# Substitutions in a nanobody against FliS

The starting design was a nanobody modelled against a mostly helical face of the flagellar protein FliS from Planctomycetota.

Target: MEPLKQYQRRKFDSGLTRIEILLKLYDRLIGDLEMCRDAQREKNDSLLVKHQLDTHKAMTAILSGLRPEENEIAFNIARLLHFIMQKIDQDDYEPAIKIANSIQSGFRQIADQAIEMEHNGEIEPLPMTDSYESVG

Starting nanobody: DVQLQESGGGLVQAGGSLRLSCAASGSISSLFEVGWWRQAPGKEREFVARILSGGSTLLADSVKGRFTISIDSAENTLALQMNRLKPEDTAVYYCFAVKNNFYWGQGTQVTVSS

Structure prediction before any mutation:
């Protein structure tokens, strides 16, 4: 069973803007992982190290917003992120990319469903959200 | 913030050895990545070696077989053992670390005379 379907249900009430922020963070993570993989394949050591910094920053941003002790879905996502971190620590980027894409796909389905419900008048549009940039 | 301090640089004849050390202000084992870059006069900074927190090491092709990178957890230091030094290894050597940002030491001069 995909843990993201259960996470999707519980996060519906959290608002669309949080999901959009998460999707953006996963876009960054996936892109950085792909750049690490490509730099490794090209044997460009300096570029690999640069992209590893970006990857670590993206992972840190995602992990800082997660509370795995609060529910089983957040716990399962935390386990997947830990696995991604282990693969990064081993310079093994393909499995990390695959898992990151799976997590993002689940969040995108949540965002699409919330947008559809908002357009149909099933929920009110979310209020304007002010947030400080947390990914550096 | 991570503060890094290099030591062990100096003048050495070609074929000789030096051991560089880098002390970190926090636990070095908690850093995602630690390693060394170098910059020769008039050239861009270039990668030398690094260790990831999971233990995976990477050395530049120009130093493989001659340099060894290691962490001494008890002393909380990163080391670079440099053997069979060549005049081309002459540079300022910088310790670097990755945590929430990219951190650099001040550098230590290594000069290899022919």
């Amino acid at each position: 069973m995909e843990p993201l379907k259960q996470y999707q249900r519980r996060k519906f009430d959290s608002g669309l803007t949080r999901i959009e922020i998460l999707l953006k963070l996963y876009d960054r993570l996936i892109g950085d992982l792909e750049m690490c993989r490509d730099a490794q394949r090209e044997k460009n050591d300096s570029l690999l190290v640069k992209h590893q910094l970006d990857t670590h920053k993206a992972m840190t941003a995602i992990l800082s917003g997660l509370r795995p002790e609060e529910n089983e879905i957040a716990f399962n996502i935390a386990r997947l992120l830990h696995f991604i971190m282990q693969k990064i620590d081993q310079d093994d980027y393909e499995p990390a990319i695959k898992i990151a894409n799976s997590i993002q796909s689940g969040f995108r389905q949540i965002a699409d469903q919330a947008i559809e419900m908002e357009h149909n008048g099933e929920i009110e549009p979310l209020p304007m959200t002010d947030s400080y940039e947390s990914v550096g | 913030d991570v503060q890094l301090q290099e030591s062990g640089g100096g003048l050495v004849q070609a074929g000789g050895s030096l051991r560089l050390s880098c002390a970190a202000s926090g636990s070095i084992s908690s850093l995602f990545e630690v390693g060394w870059w170098r910059q020769a006069p008039g050239k861009e900074r270039e990668f030398v070696a690094r260790i990831l927190s999971g233990g995976s090491t990477l050395l530049a092709d120009s130093v493989k077989g001659r340099f060894t990178i290691s962490i001494d957890s008890a002393e909380n230091t990163l080391a670079l053992q440099m053997n069979r030094l060549k005049p081309e290894d002459t540079a300022v050597y910088y310790c670097f670390a990755v945590k929430n940002n990219f951190y650099w030491g001040q550098g230590t001069q290594v000069t290899v005379s022919s």

The structures and effects described here are unverified predictions from a structural model. Numbering is sequential along each chain, without an antibody scheme.

The binder's framework residues Trp37 and Phe47, with Phe96, Val98 and Phe102 of CDR3, covered a patch around the target's Val49 and Leu53. Phe32 of CDR1 lay against the target's Gln52, His56 and Ile88. CDR2 faced the target's acidic Asp45, Asp89 and Asp91. Each trial was made from, and compared with, the best design so far, called the template.

## Trial 1: Phe32 to Tyr, Lys99 to Asn

The binder's Phe32 rested on the target's Gln52, His56 and Ile88, while Lys99 of CDR3 grazed the target's His56. The variant was predicted to bind far worse, and no reliable complex emerged. An added hydroxyl may have been hard to accommodate, but the two substitutions were not separated.

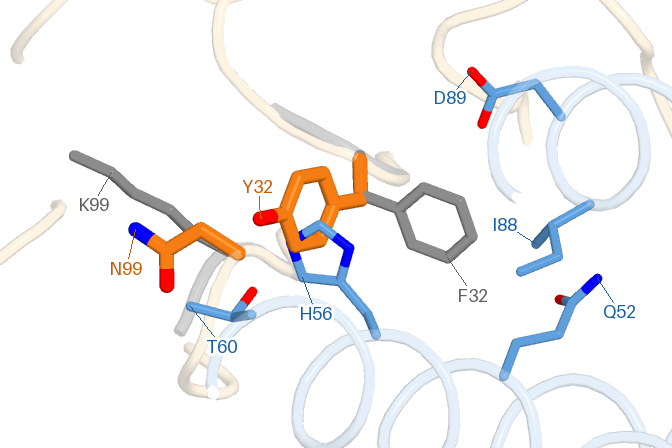
Phe32 to Tyr and Lys99 to Asn, overlaid on the template's pose near target Gln52, His56 and Ile88, with old side chains gray, new ones orange and target residues blue. Only one of the repeated predictions is pictured each time, with dashes for its possible hydrogen bonds; a bond that most other predictions lack is treated as absent in the text.

## Trial 2: Leu58 to Pro

Leu58, in the binder's CDR2, lay against the target's Asp45. In the prediction, proline seemed to hurt binding badly, leaving the binder's placement uncertain. Proline lacks an amide hydrogen and restricts the backbone, so it may have distorted the strand as well as removing leucine's contact.

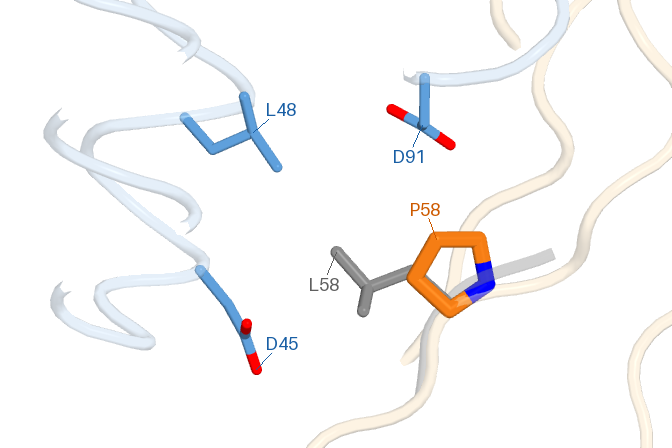
Leu58 to Pro, overlaid on the template's pose near target Asp45, Leu48 and Asp91.

## Trial 3: Gly54 to Arg, Phe102 to Lys

The binder's Gly54, in CDR2, brushed the target's Asp89, and Phe102 covered the target's Val49 and Leu53. Were these substitutions adopted, the target would be expected to be held much more weakly. The model settled on no clear arrangement. Arginine may have crowded the loop, or lysine may have suited the nonpolar patch poorly.

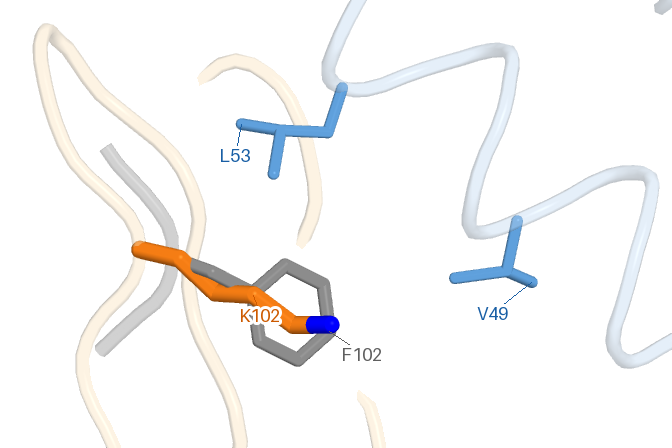
Phe102 to Lys, overlaid on the template's pose near target Val49 and Leu53.

## Trial 4: Phe96 to Leu

The binder's Phe96 sat against the target's Val49. With leucine there, the predicted association deteriorated sharply, and the binder could not be placed reliably. Since leucine is also nonpolar, the ring's size or flat shape probably mattered.

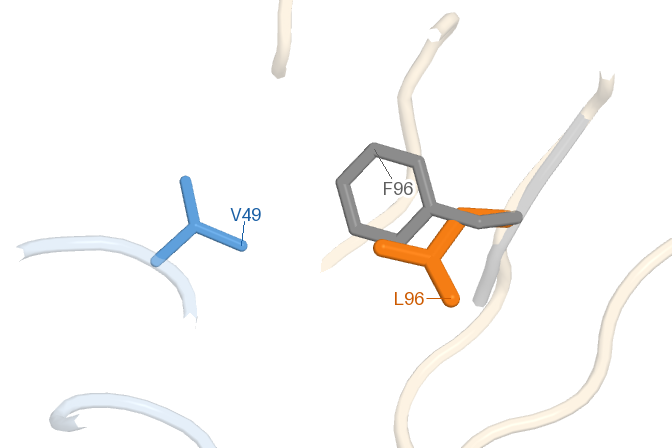
Phe96 to Leu, overlaid on the template's pose beside target Val49.

## Trial 5: Glu33 to Met, Phe102 to Asp

Glu33, in the binder's CDR1, lightly touched the target's Val49 and Gln52, while Phe102 covered the target's Val49 and Leu53. The pair appeared beneficial to predicted binding and was carried forward.

Met33 settled against the target's Val49 and Leu53, and Asp102 kept only a slight contact with that leucine. In CDR2, Gly54 and Ser56 gained hydrogen bonds to the target's Asp89, while Ser53 lost its own and Arg50 lost a salt bridge to the target's Asp91. Methionine plausibly took over the nonpolar patch, sparing it a nearby charge, though neither substitution was tested alone.

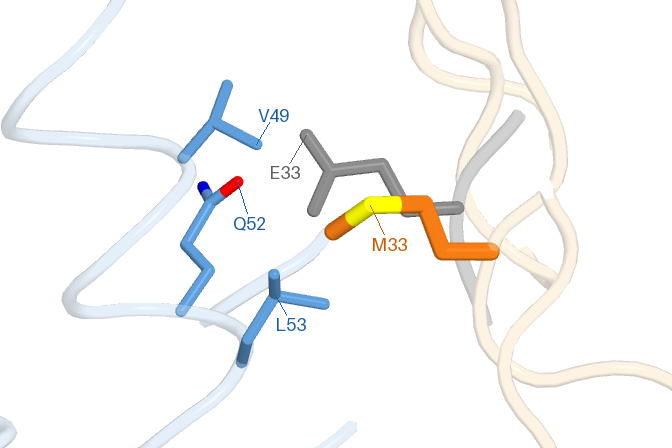
Glu33 to Met beside target Val49, Gln52 and Leu53.

## Trial 6: Leu52 to Lys, Gly54 to His

In the template's CDR2, Leu52 leaned on the target's Ile88 and Asp89, and the Gly54 backbone hydrogen-bonded to that aspartate. The variant was predicted to bind far worse.

Lys52 formed a salt bridge with the target's Asp91 and a hydrogen bond to its Ile88 backbone, while His54 bonded to its Asp89. However, the binder's Ser56 lost its packing against that aspartate and its bond to the aspartate's backbone. The new polar contacts may not have repaid the disturbed fit.

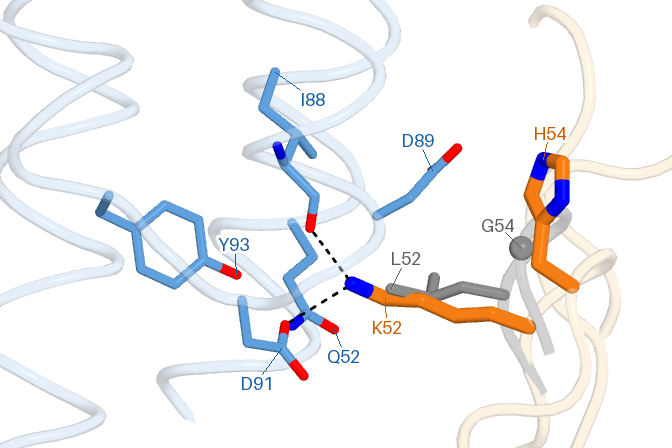
Leu52 to Lys and Gly54 to His near target Ile88, Asp89 and Asp91.

## Trial 7: Asn100 to Ser

Asn100, in the binder's CDR3, had no persistent contact with the target. Serine seemed to help binding in the model and joined the template.

Ser100 made no lasting contact either. Elsewhere, the binder's Trp37 shifted from the target's Lys50 to Val49, Phe96 gained the target's Leu53, and Phe47 left the target's Asp45 and Ser46. The effect may have been indirect, and the contacts do not establish its cause.

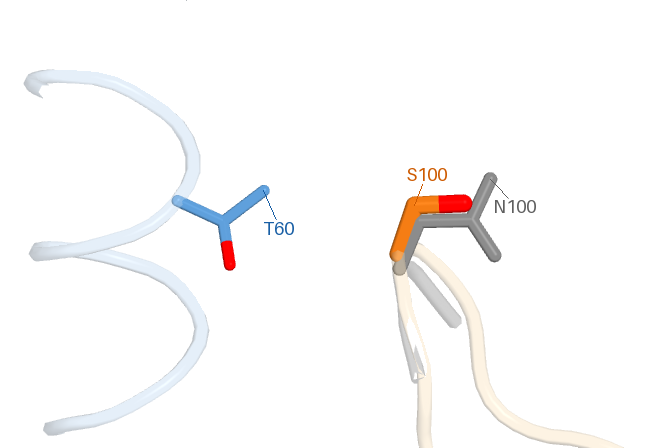
Asn100 to Ser, shown with target Thr60.

## Trial 8: Gly54 to Ala

The binder's Gly54 hydrogen-bonded through its backbone to the target's Asp89. With alanine adopted, the target would be expected to be held far more weakly.

Ala54 touched that aspartate but lost the backbone bond, and the binder's Ser56 no longer lay against it. New hydrogen bonds from the binder's Ser53 and Ser56 evidently did not compensate. Even a methyl group was costly, suggesting that the loop needed glycine's small size or backbone freedom, which would also fit the arginine and histidine variants.

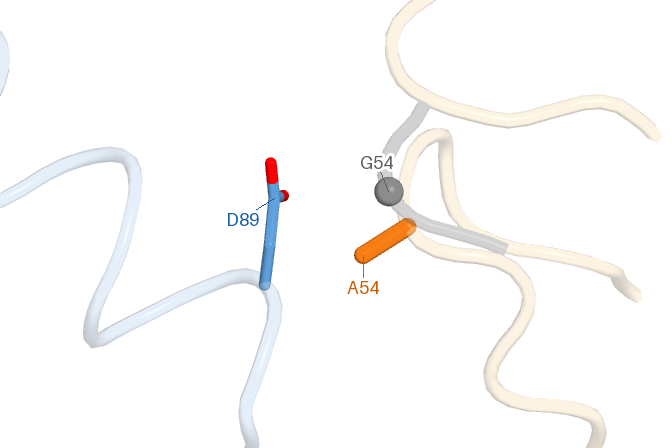
Gly54 to Ala beside target Asp89.

## Trial 9: Leu52 to Asp, Leu58 to Arg

The binder's Leu52 contacted the target's Ile88 and Asp89, and Leu58 met the target's Asp45. With both replaced, the predicted association deteriorated greatly, and no dependable complex was found. Asp52 may have been repelled by the target's aspartates. Arg58 could in principle have paired with the target's Asp45, but its own effect remained unknown.

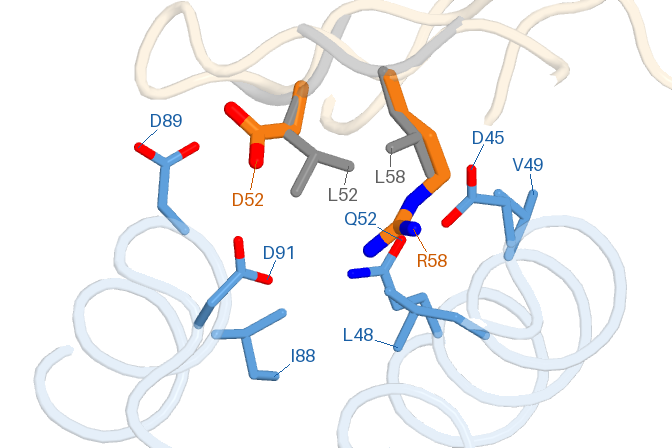
Leu52 to Asp and Leu58 to Arg, overlaid on the template's pose near target Asp45, Ile88, Asp89 and Asp91.

## Trial 10: Gly54 to Thr, Leu58 to His

The binder's Gly54 bonded to the target's Asp89, and Leu58 rested on the target's Asp45. This pair appeared highly detrimental to predicted binding, with the binder's position left unresolved. Given the alanine result, branched threonine could have been enough to explain the loss, so little could be concluded about histidine.

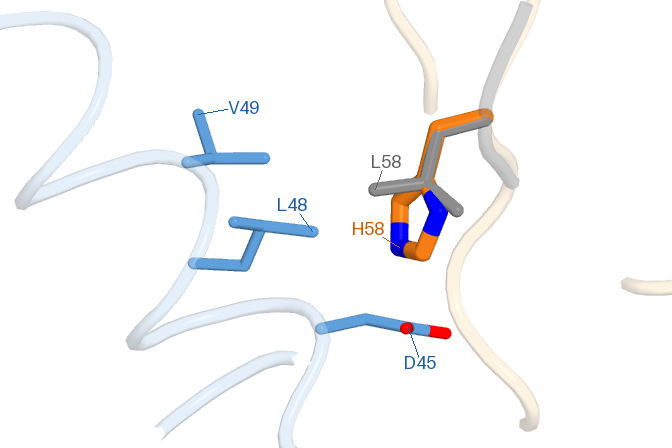
Leu58 to His, overlaid on the template's pose near target Asp45, Leu48 and Val49.

## Trial 11: Leu52 to Tyr, Phe96 to Leu

The binder's Leu52 adjoined the target's Ile88 and Asp89, and Phe96 now lay on the target's Leu53. The variant was predicted to bind far worse and had no trustworthy placement. Leu96 had already been damaging alone in the starting design, so it may account for this result without any crowding by tyrosine.

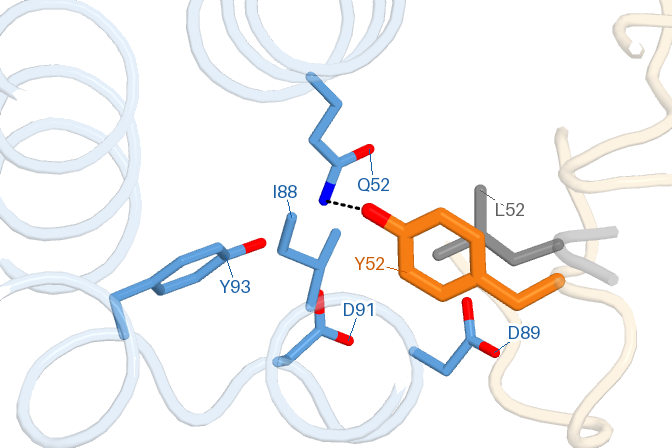
Leu52 to Tyr near target Gln52, Ile88, Asp89 and Asp91.

## Trial 12: Leu31 to Phe, Val98 to Gly

Leu31, in the binder's CDR1, had no regular target contact, whereas Val98 pressed on the target's Leu53 and His56. In the prediction, these substitutions seemed to help binding, and both were kept.

Phe31 also made no sustained contact, and Gly98 only skimmed the target's Leu53. The binder's Phe32 now reached that leucine, and Phe47 regained the target's Asp45, which lost a salt bridge to the binder's Lys64. Removing valine may have made room for Phe32, although a contribution from Phe31 could not be excluded.

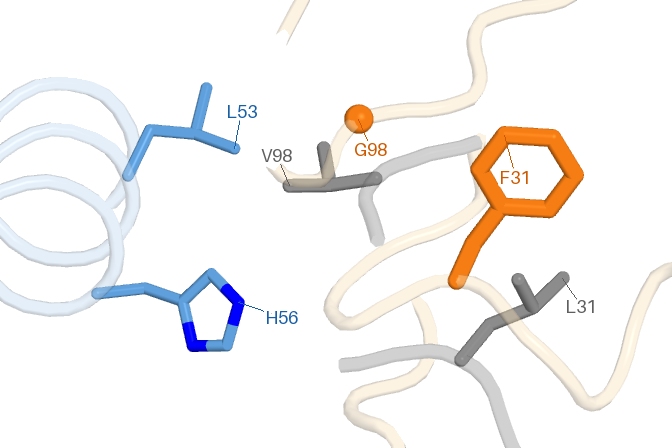
Leu31 to Phe and Val98 to Gly, shown with target Leu53 and His56.

## Trial 13: Arg50 to Met, Leu52 to Ala

The binder's Arg50 hydrogen-bonded to the target's Gln52, and the binder's Leu52 lay against the target's Asp89. Were both substitutions adopted, the expected hold on the target would be much weaker.

The binder moved to a different pose, with Met50 on the target's Ile21 and Leu25, and Ala52 just reaching the target's Leu25 and Ala61. Losing a polar anchor and its neighbor's bulk may have released CDR2 from its site.

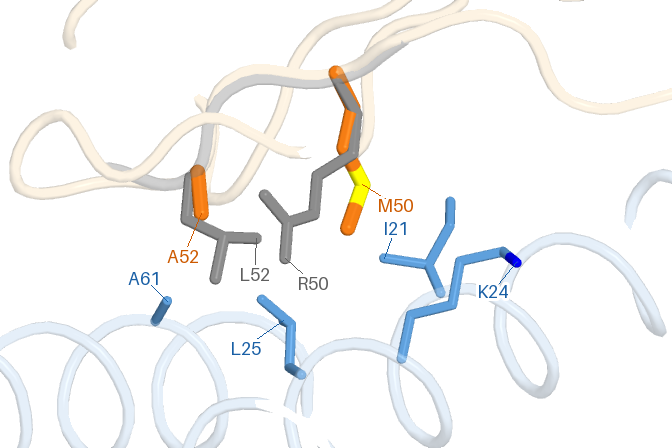
Arg50 to Met and Leu52 to Ala, with the old binder overlaid on the new pose near target Ile21, Leu25 and Ala61.

## Trial 14: Ser56 to Trp, Ser100 to Gln

The binder's Ser56 nestled against the target's Asp89 and hydrogen-bonded with it, while Ser100 now grazed the target's Lys57 and Thr60. With these substitutions, the modelled association deteriorated markedly.

Trp56 touched the target's Asp89 and Gln90 and bonded to the aspartate's backbone, but serine's own backbone bond was gone. Gln100 rested on the target's Thr60. Bulk at position 56 may have disrupted the CDR2 fit, though glutamine could also have contributed.

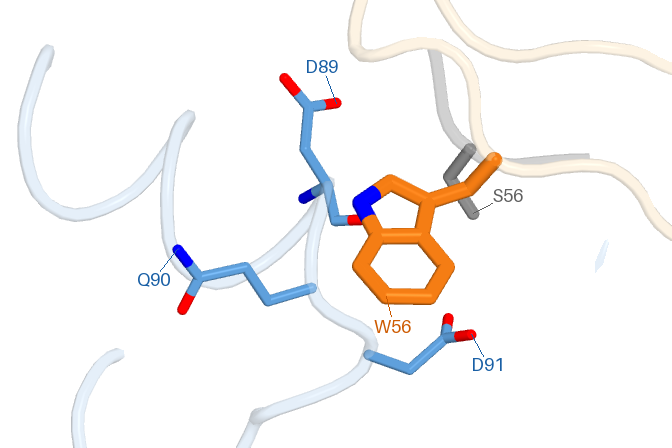
Ser56 to Trp beside target Asp89, Gln90 and Asp91.

## Trial 15: Arg50 to Leu

The binder's Arg50 donated a hydrogen bond to the target's Gln52. Leucine appeared strongly detrimental to predicted binding, and no convincing complex formed. Like methionine earlier, it removed both the hydrogen bond and a positive charge facing an acidic surface, and either could have mattered.

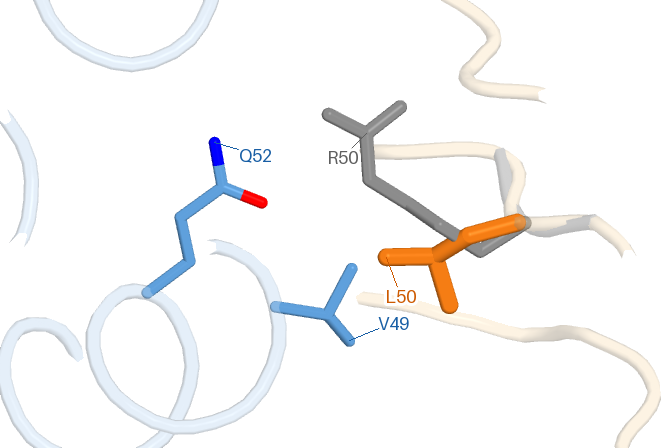
Arg50 to Leu, overlaid on the template's pose near target Val49 and Gln52.

## Trial 16: Ser56 to His, Phe96 to Tyr

The binder's Ser56 was hydrogen-bonded to the target's Asp89, and Phe96 lay on the target's Leu53. The variant was predicted to bind far worse.

His56 of the binder still touched the target's Asp89 but exchanged serine's bonds there for one to the target's Asp91. Tyr96 retained the contact with the target's Leu53. This points toward position 56, as with tryptophan, without clearing the tyrosine hydroxyl.

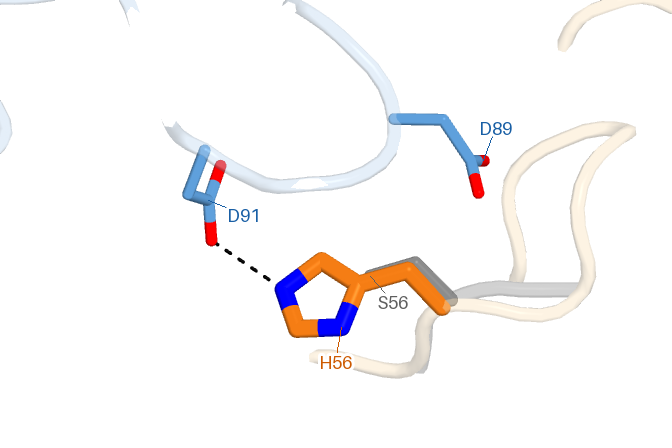
Ser56 to His beside target Asp89 and Asp91.

## The final design

The best design came from trial 12 and carried Leu31 to Phe, Glu33 to Met, Val98 to Gly, Asn100 to Ser and Phe102 to Asp.

Final nanobody: DVQLQESGGGLVQAGGSLRLSCAASGSISSFFMVGWWRQAPGKEREFVARILSGGSTLLADSVKGRFTISIDSAENTLALQMNRLKPEDTAVYYCFAGKSNDYWGQGTQVTVSS

It was predicted to bind far better than the start, with a confidently modelled interface. Its Asp102 formed a salt bridge with the target's Lys57, while its framework Asp61 sat near the like-charged target Asp45.

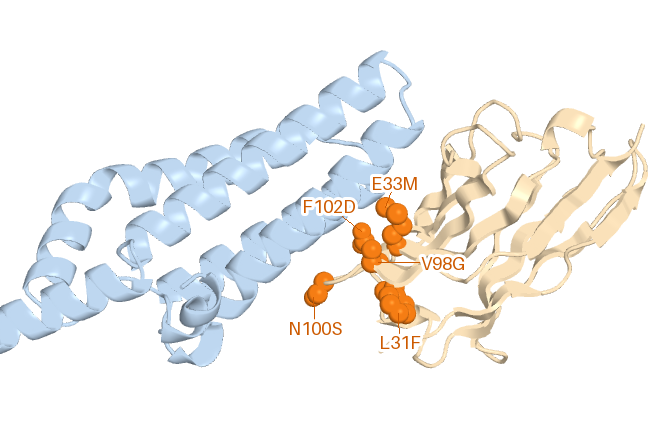
The final complex, with the target pale blue, the binder pale orange and side chains that differ from the start as orange spheres.

## What this target wants from a binder

The predictions favored nonpolar cover for the target's Val49 and Leu53, supplied by the binder's Phe32, Met33, Trp37, Phe47 and Phe96. Phe96 could not be reduced to leucine without a large predicted loss. Nearby in CDR3, they favored serine at 100 and, within paired substitutions, glycine at 98 and aspartate at 102.

In CDR2, they favored arginine at 50 to meet the target's Gln52, and a compact loop with Gly54 and Ser56 hydrogen-bonding to the target's Asp89. The binder's Leu52 and Leu58, against the target's Asp89 and Asp45 respectively, were never improved upon, though most of their replacements came in pairs.

The predictions argued against any of the side chains tried at binder position 54, nonpolar residues at 50, proline at 58 and, less certainly, bulky rings at 56. Added salt bridges or hydrogen bonds did not rescue variants that disturbed the fit around the target's Asp89.